# Nanobody design against a Type III R-M EcoP15I C-terminal domain-containing protein

The target is a Type III R-M EcoP15I C-terminal domain-containing protein from Bacteroidota.

Target sequence (possibly one domain of the protein): MFTNNDTLSLFGKDTVLETWLVKDGYGFGAKVVEIKLKDYTAYSCGKHLYFIEAGINENDMVALLDKYQQEPSFSPENIVVFGYSFNFSQTEMLRKNLFVLRDSKSLKANFDIRY

Starting nanobody (both chains are numbered sequentially, with no antibody scheme): QVQLQESGGGLVQPGGSLRLSCAASGDLSSVNAVGWYRQAPGHQRELVAVKSSSGNTEYTESVKGRFTISRDNARKMVYLQMNSLKPEDTAVYYCNALAIERRAGKLYIYDYWGQGTQVTVSS

Structure prediction before any mutation:
């Protein structure tokens, strides 16, 4: 028996990303910059940074925090995570690190988990 | 480097209060954030409260106005004051500390957890 999961699996990351670009007001086909962390790629558009694929590790989270600290021009204000790709440890590590980063700088970084 | 040990859990009636304590074996003044998490049977562990070294706090919605996180760096303690307790607050409560350090240009993240203390709210 086939389900809608087969369709979503077929379209995967690109479908999620395009849906979120529309939801966040950038529009279908908006220009996206790949943000390469240690072993993980996130997607940047405007003030949003999207984490869609599974497999983020601790070194990637370190790389993200380091990028915020070392690159003044890197200042995404909305961190969006695909909840199906992240477990509790990954989500809470990211949330806590962003909380600390936000506290130590005049940086606006909201955290949003989407399904 | 930092070991955390919770205490103060127990059985309490609805509407009652408890104060959880978390003793640290290391210096909390270098820790960037402290927090409390909880896990009910059959549920995922969830954030309850977090407090930064600068004093900013955040709470999960269900505990706002009832719970207060505080810390005492001199005594190496983190506290959670829990008032107006409800059966839904029944869980194992975990103390957490997060340290972010830069050494020789390299960034390190340390995430410390306690063993947990049981809180049961039942009539």
């Amino acid at each position: 028996m086939f389900t809608n999961n087969d369709t979503l699996s077929l379209f995967g990351k690109d479908t999620v990303l395009e849906t979120w670009l529309v939801k966040d007001g950038y529009g279908f086909g908006a220009k996206v910059v790949e943000i390469k962390l240690k072993d993980y790629t996130a997607y940047s558009c405007g003030k949003h940074l999207y984490f869609i694929e599974a497999g983020i590790n601790e070194n990637d989270m370190v790389a993200l925090l380091d990028k915020y600290q070392q690159e003044p021009s890197f200042s995404p204000e909305n961190i969006v995570v695909f909840g199906y790709s992240f477990n509790f440890s990954q989500t809470e590590m990211l949330r806590k690190n962003l909380f600390v980063l936000r506290d130590s700088k005049s940086l606006k970084a909201n955290f949003d988990i989407r399904y | 480097q930092v070991q955390l040990q919770e205490s103060g859990g127990g059985l309490v009636q609805p509407g009652g209060s408890l104060r959880l304590s978390c003793a640290a074996s290391g210096d909390l003044s270098s820790v960037n954030a402290v927090g409390w998490y909880r896990q009910a049977p059959g549920h995922q562990r969830e954030l309850v409260a977090v407090k930064s070294s600068s004093g900013n706090t955040e709470y999960t919605e269900s505990v706002k106005g009832r719970f207060t996180i505080s810390r005492d760096n001199a005594r190496k303690m983190v506290y959670l004051q829990m008032n107006s307790l409800k059966p839904e607050d029944t869980a194992v409560y975990y103390c957490n500390a997060l340290a972010i350090e830069r050494r020789a240009g390299k960034l390190y993240i340390y995430d410390y957890w306690g063993q947990g203390t049981q809180v049961t709210v039942s009539s």

The structures and binding effects described here are computed predictions, not measurements.

## 1. L107→M

Replacing L107 in the binder's CDR3 with methionine weakens the modelled interaction. Leucine rests against V62, L65 and D66 on a target helix. Methionine keeps these contacts and also reaches target Q69, but binder I100 comes away from target L65, and binder Q44 from target F88. The longer side chain may gain its reach by shifting its neighbours. The starting sequence remains the working design.

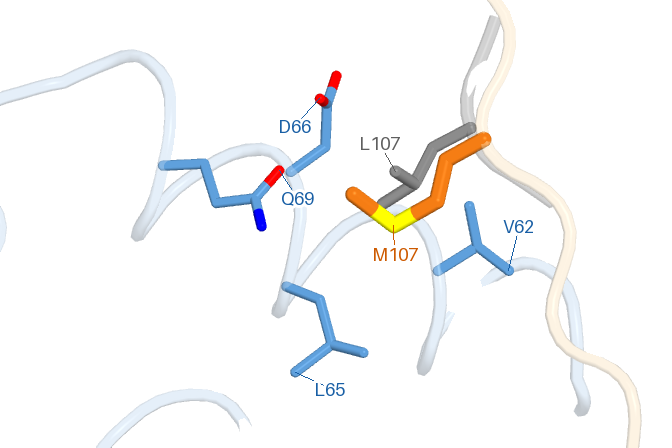
L107→M, with the old side chain in gray, the new one in orange, and target V62, L65, D66 and Q69 in blue. Here and below, any dashes link polar atoms that lie close in one sampled model; the text counts only contacts that most of the models share.

## 2. S52→R

With arginine in place of S52 in CDR2, the modelled interaction gets much weaker. The serine lies against target F99 and D103 and hydrogen-bonds to D103. Arginine could in principle pair with that aspartate, but this mutant cannot be placed reliably on the target, so there are no new contacts to interpret. A lack of room is one plausible cause. S52 stays.

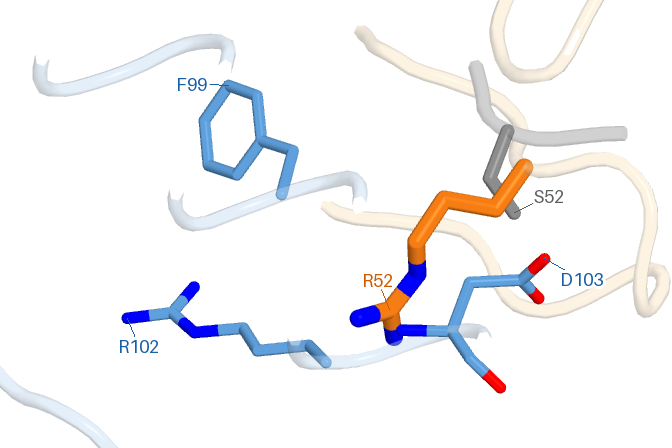
S52→R beside target F99, R102 and D103.

## 3. S52→K

Lysine at the same CDR2 position also makes the predicted interaction far weaker. Again, no dependable binding arrangement emerges. Both long, positive side chains fare poorly next to target D103, which suggests that serine's small size and short hydrogen bond matter more here than an opposite charge. The working design is unchanged.

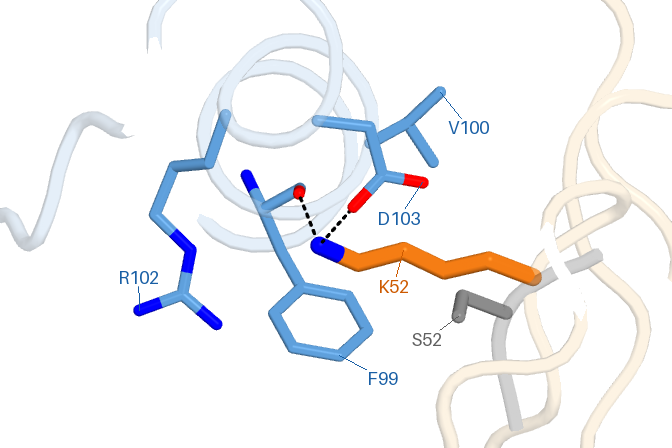
S52→K with target F99, V100, R102 and D103.

## 4. N32→Y/N56→K

This mutant combines tyrosine at position 32 in CDR1 with lysine at position 56 in CDR2, and the modelled interaction weakens sharply. Y32 keeps the asparagine's contact with target V100 and adds a hydrogen bond to target D103. K56 still touches D103, but it gives up the hydrogen bond made by N56 and brings a positive charge close to target R102.

Packing shifts elsewhere too: CDR3 gains contacts with target V62 and M93, while binder A33, Q44 and S52 each lose some packing. Charge repulsion is a reasonable suspect, although the effects of the two substitutions cannot be separated. Neither is kept.

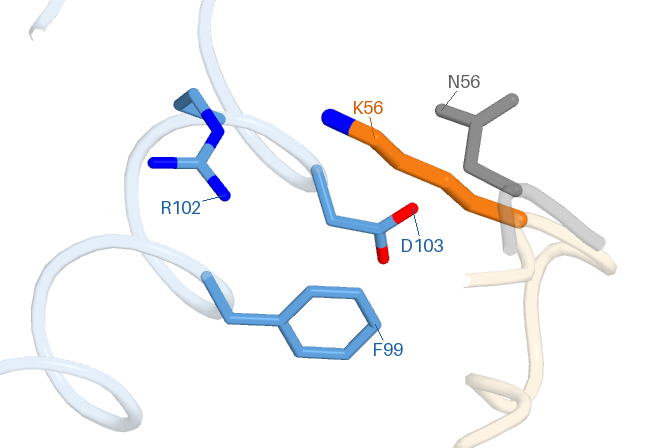
N56→K near target F99, R102 and D103.

## 5. R102→K

Exchanging the binder's R102, in CDR3, for lysine gives a weaker modelled interaction. Arginine forms a salt bridge with target D66 and a hydrogen bond to target Q69. Lysine makes neither and only grazes target Q70, so conserving the charge does not conserve the contacts. Binder L107 also loses target V62, and binder Q44 loses target F88. It is unclear which of these changes carries the cost. The arginine is retained.

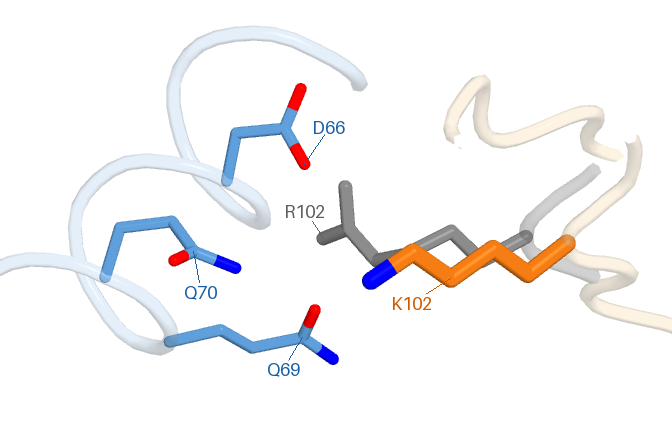
Binder R102→K with target D66, Q69 and Q70.

## 6. R102→H

The predicted interaction also gets weaker when histidine replaces binder R102. The shorter, mostly neutral ring only brushes target Q69, reproducing neither the hydrogen bond to that residue nor the salt bridge to target D66. Binder L107 loses its own contact with D66 as well. Histidine may sit poorly in this part of the loop, but the contacts do not establish that the missing bonds are the cause. The mutant is set aside.

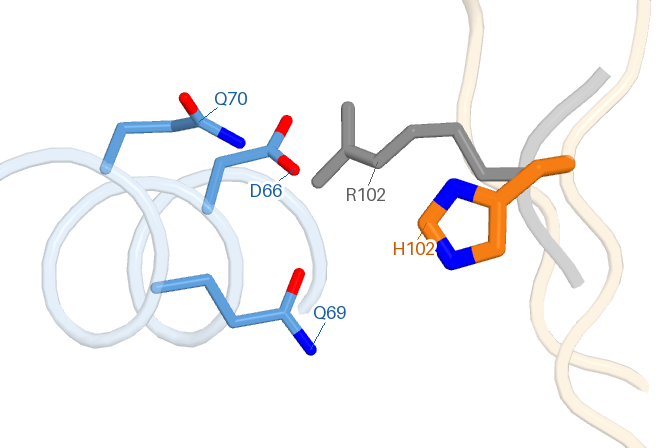
Binder R102→H alongside target D66, Q69 and Q70.

## 7. N96→P

Proline replaces N96 at the start of the binder's CDR3, and the modelled interaction becomes much weaker. The asparagine hydrogen-bonds to target K96, whereas the mutant yields no trustworthy model of the complex. Proline has neither a polar side chain nor a backbone NH, and it restricts the backbone's shape, so it may both remove the bond and distort the base of the loop. N96 stays.

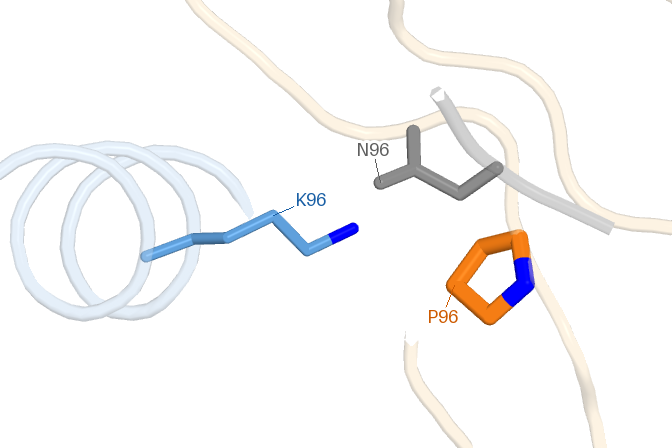
Binder N96→P next to target K96.

## 8. L98→Y

Tyrosine in place of L98 in CDR3 strengthens the modelled interaction. Leucine lies against target K96 and N97, and tyrosine preserves that packing while adding a hydrogen bond to N97. Nearby, contact with target M93 passes from binder D111 to the more hydrophobic I109. Tyrosine probably suits this site because its ring can cover the nonpolar parts of the target side chains while its hydroxyl offers a polar partner. L98→Y enters the working design.

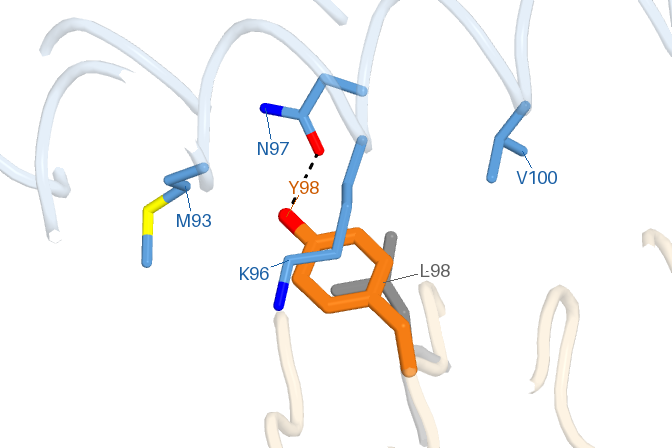
L98→Y among target M93, K96, N97 and V100.

## 9. N56→S/Y98→D

Serine at position 56 in CDR2, together with aspartate at position 98 in CDR3, leaves the predicted interaction far weaker. S56 maintains the hydrogen bond to target D103 and adds contact with target F99. D98 still touches target K96 but loses both the packing and the hydrogen bond with target N97. In addition, binder I100 separates from target L65 and V100, and binder A33 from F99.

The losses cluster around position 98, which casts suspicion on the aspartate, though this pair alone cannot assign the effect. The working design keeps N56 and Y98.

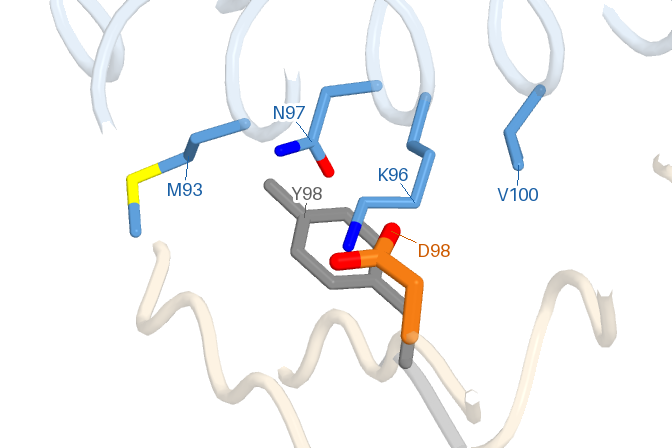
Y98→D with target M93, K96, N97 and V100.

## 10. I100→L

Changing I100 in CDR3 to its isomer leucine weakens the modelled interaction. Both side chains contact the hydrophobic target residues L65 and V100. The differences lie further along the loop, where binder L107 loses target D66 and binder I109 picks up target E58. These small shifts do not clearly explain the result, although isoleucine's branch near the backbone may support the loop's shape better. I100 is kept.

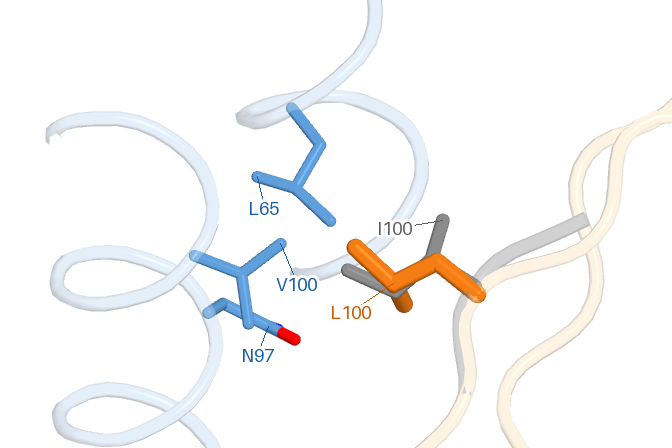
I100→L near target L65, N97 and V100.

## 11. S53→R/I109→L

With arginine at position 53 in CDR2 and leucine at position 109 in CDR3, the modelled interaction gets stronger. Residue 53 makes only glancing contact with target D103, whether it is serine or arginine. Residue 109 sits against target V62 and M93 both before and after, so the contacts do not account for the gain.

Leucine might fit the hydrophobic patch more closely, or arginine might attract D103 from a distance, but neither can be credited separately. Both substitutions are carried forward.

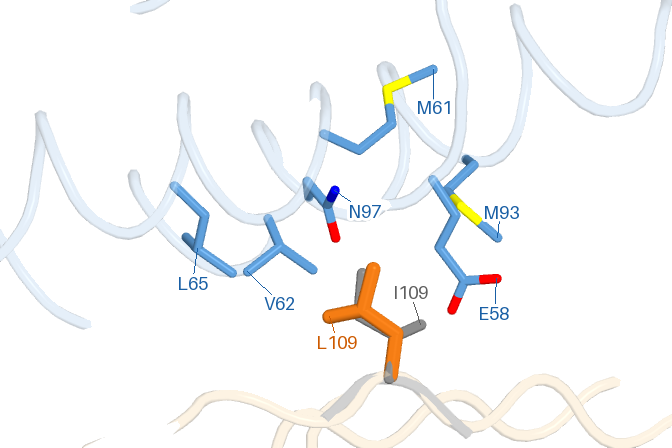
I109→L with target E58, M61, V62, L65, M93 and N97.

## 12. L109→S

A weaker predicted interaction follows when serine replaces the new L109. Serine hydrogen-bonds to target E58 but abandons leucine's contacts with target V62 and M93. Target V100 now meets binder Y98 instead of I100, and binder Y37 gains contact with target K96. The new hydrogen bond probably does not repay the loss of hydrophobic packing. L109 remains in the working design.

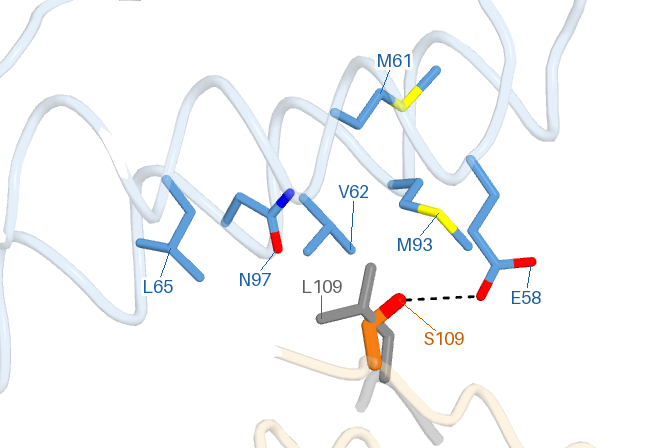
L109→S and surrounding target residues, including E58, V62 and M93.

## 13. L107→N

Asparagine at CDR3 position 107 leaves the modelled interaction about as strong as before. Leucine's packing against target V62, L65 and D66 gives way to hydrogen bonds with target D66 and Q69. This stretch of helix offers both nonpolar and polar partners, and the two ways of engaging it appear roughly equivalent. The earlier methionine result may therefore reflect length or shape more than polarity. With no clear gain, L107 stays.

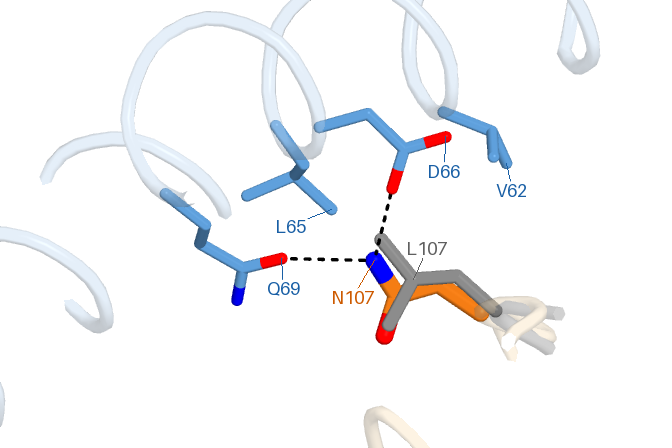
L107→N beside target V62, L65, D66 and Q69.

## 14. A33→L

Enlarging A33 in CDR1 to leucine makes the modelled interaction stronger. Alanine reaches only target F99, whereas leucine spans target K96, F99 and V100, which lie together on one face of a helix. Binder Y37, in the framework, also gains contact with K96. The larger hydrophobic side chain probably fills space that alanine leaves open, and no existing contact is lost. L33 joins the working design.

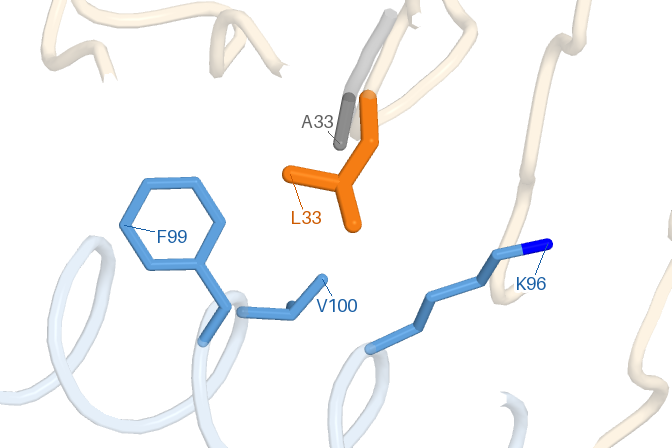
A33→L with target K96, F99 and V100.

## 15. R102→Q

When glutamine replaces binder R102, the predicted interaction hardly changes. Glutamine has no lasting contact with the target, so the salt bridge to target D66 and the hydrogen bond to target Q69 disappear. Binder L107 also loses contact with D66.

Arginine's bonds thus seem dispensable, at least in this working design, and their loss is not enough to explain the lysine and histidine results. Those side chains may carry penalties of their own, or the substitutions adopted since may have made the position less important. R102 is kept.

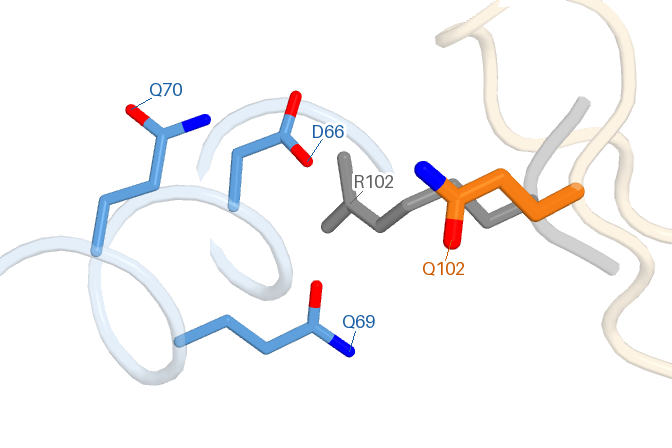
Binder R102→Q near target D66, Q69 and Q70.

## 16. Y98→D

Aspartate replaces Y98 in CDR3, this time alone, and the modelled interaction weakens greatly. D98 touches target K96 and even forms a salt bridge with it, but tyrosine's packing and hydrogen bond with target N97 are gone. Binder I100 again leaves target L65, and binder S52 loses target F99.

The charge pair apparently cannot replace a large side chain that covers this surface. The substitution is damaging by itself, so it could well account for the result of N56→S/Y98→D. The tyrosine stays.

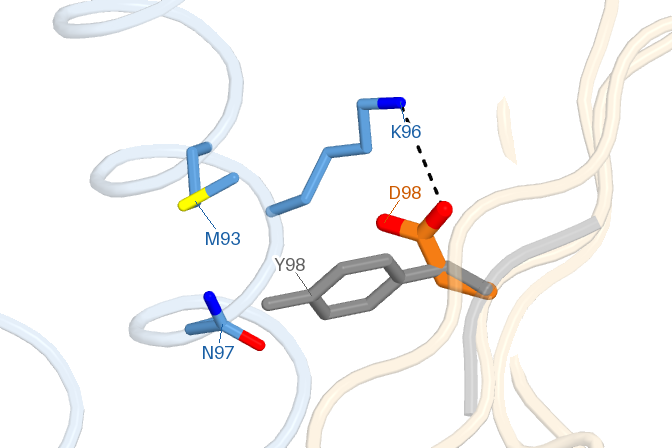
Y98→D beside target M93, K96 and N97.

## 17. V50→I

Isoleucine in place of V50 in CDR2 makes no appreciable difference to the modelled interaction. It preserves valine's contact with target F99 and extends to target K96, while binder Y37 loses its contact with that lysine. One binder residue seems simply to take over from another, with little net benefit. The working design retains V50.

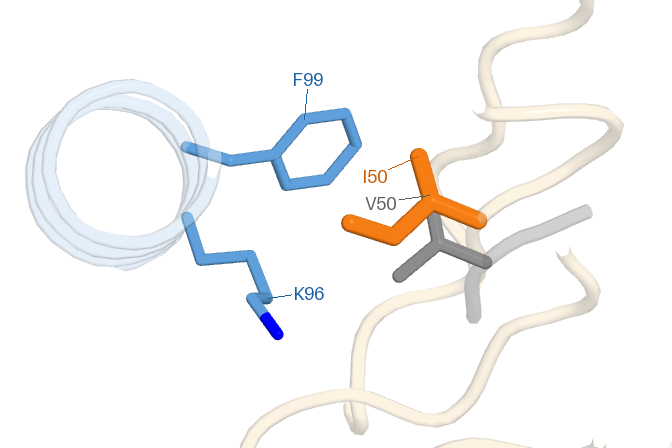
V50→I with target K96 and F99.

## 18. N56→L

The modelled interaction holds roughly steady when N56 in CDR2 becomes leucine. The hydrogen bond to target D103 is exchanged for packing against target F99 and D103, so that bond appears replaceable. This suggests that N32→Y/N56→K suffers from something beyond its loss, perhaps the lysine's charge or the accompanying tyrosine. N56 is kept.

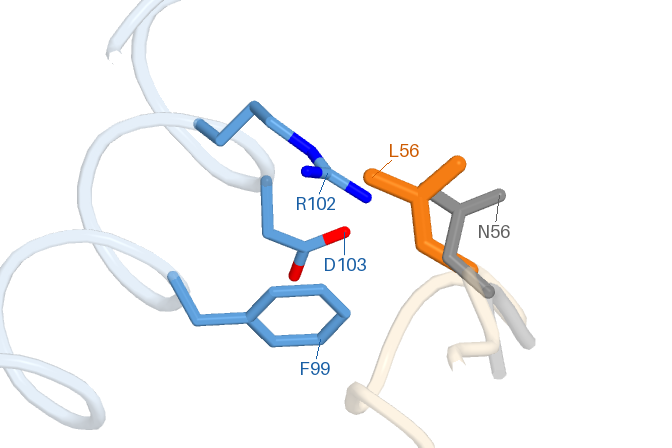
N56→L near target F99, R102 and D103.

## Final design

The best design overall carries A33→L/S53→R/L98→Y/I109→L. Its modelled interaction is much stronger than that of the starting nanobody, and its interface is predicted with confidence.

Final sequence: QVQLQESGGGLVQPGGSLRLSCAASGDLSSVNLVGWYRQAPGHQRELVAVKSRSGNTEYTESVKGRFTISRDNARKMVYLQMNSLKPEDTAVYYCNAYAIERRAGKLYLYDYWGQGTQVTVSS

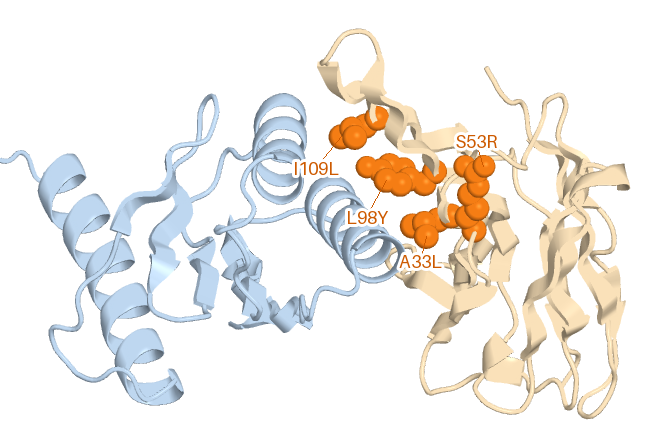
The whole final complex, with the target in pale blue, the binder in pale orange, and the side chains that differ from the start as orange spheres.

## What this target wants from a binder

The predictions favor generous coverage of the helical face formed by target K96, N97, F99 and V100. The clearest gains come from leucine at binder position 33 and from tyrosine, which combines packing with a hydrogen bond, at position 98. Binder N96 and D111 supply a hydrogen bond and a salt bridge to target K96. Toward target V62, L65 and M93, the models favor branched hydrophobic side chains: isoleucine at binder position 100 and leucine at 109, although the gain with L109 is seen only together with R53.

Around target D103, the favored design has small hydrogen-bonding residues at binder positions 52, 54 and 56, while binder E58 pairs with target R102. Framework residues Y37, Q44, R45 and W113 surround target F88, and Y37 hydrogen-bonds to target E92, but no mutant tests these framework positions. Some sites have latitude, since V50→I, N56→L, R102→Q and L107→N each leave predicted binding about the same.

The predictions disfavor long, positive side chains at binder position 52, proline at 96 and aspartate at 98 most strongly, along with the N32→Y/N56→K pair. They also count against serine at 109 and against the seemingly conservative I100→L, R102→K, R102→H and L107→M. At positions 98 and 109, the models favor keeping the packing over trading it for a new salt bridge or hydrogen bond.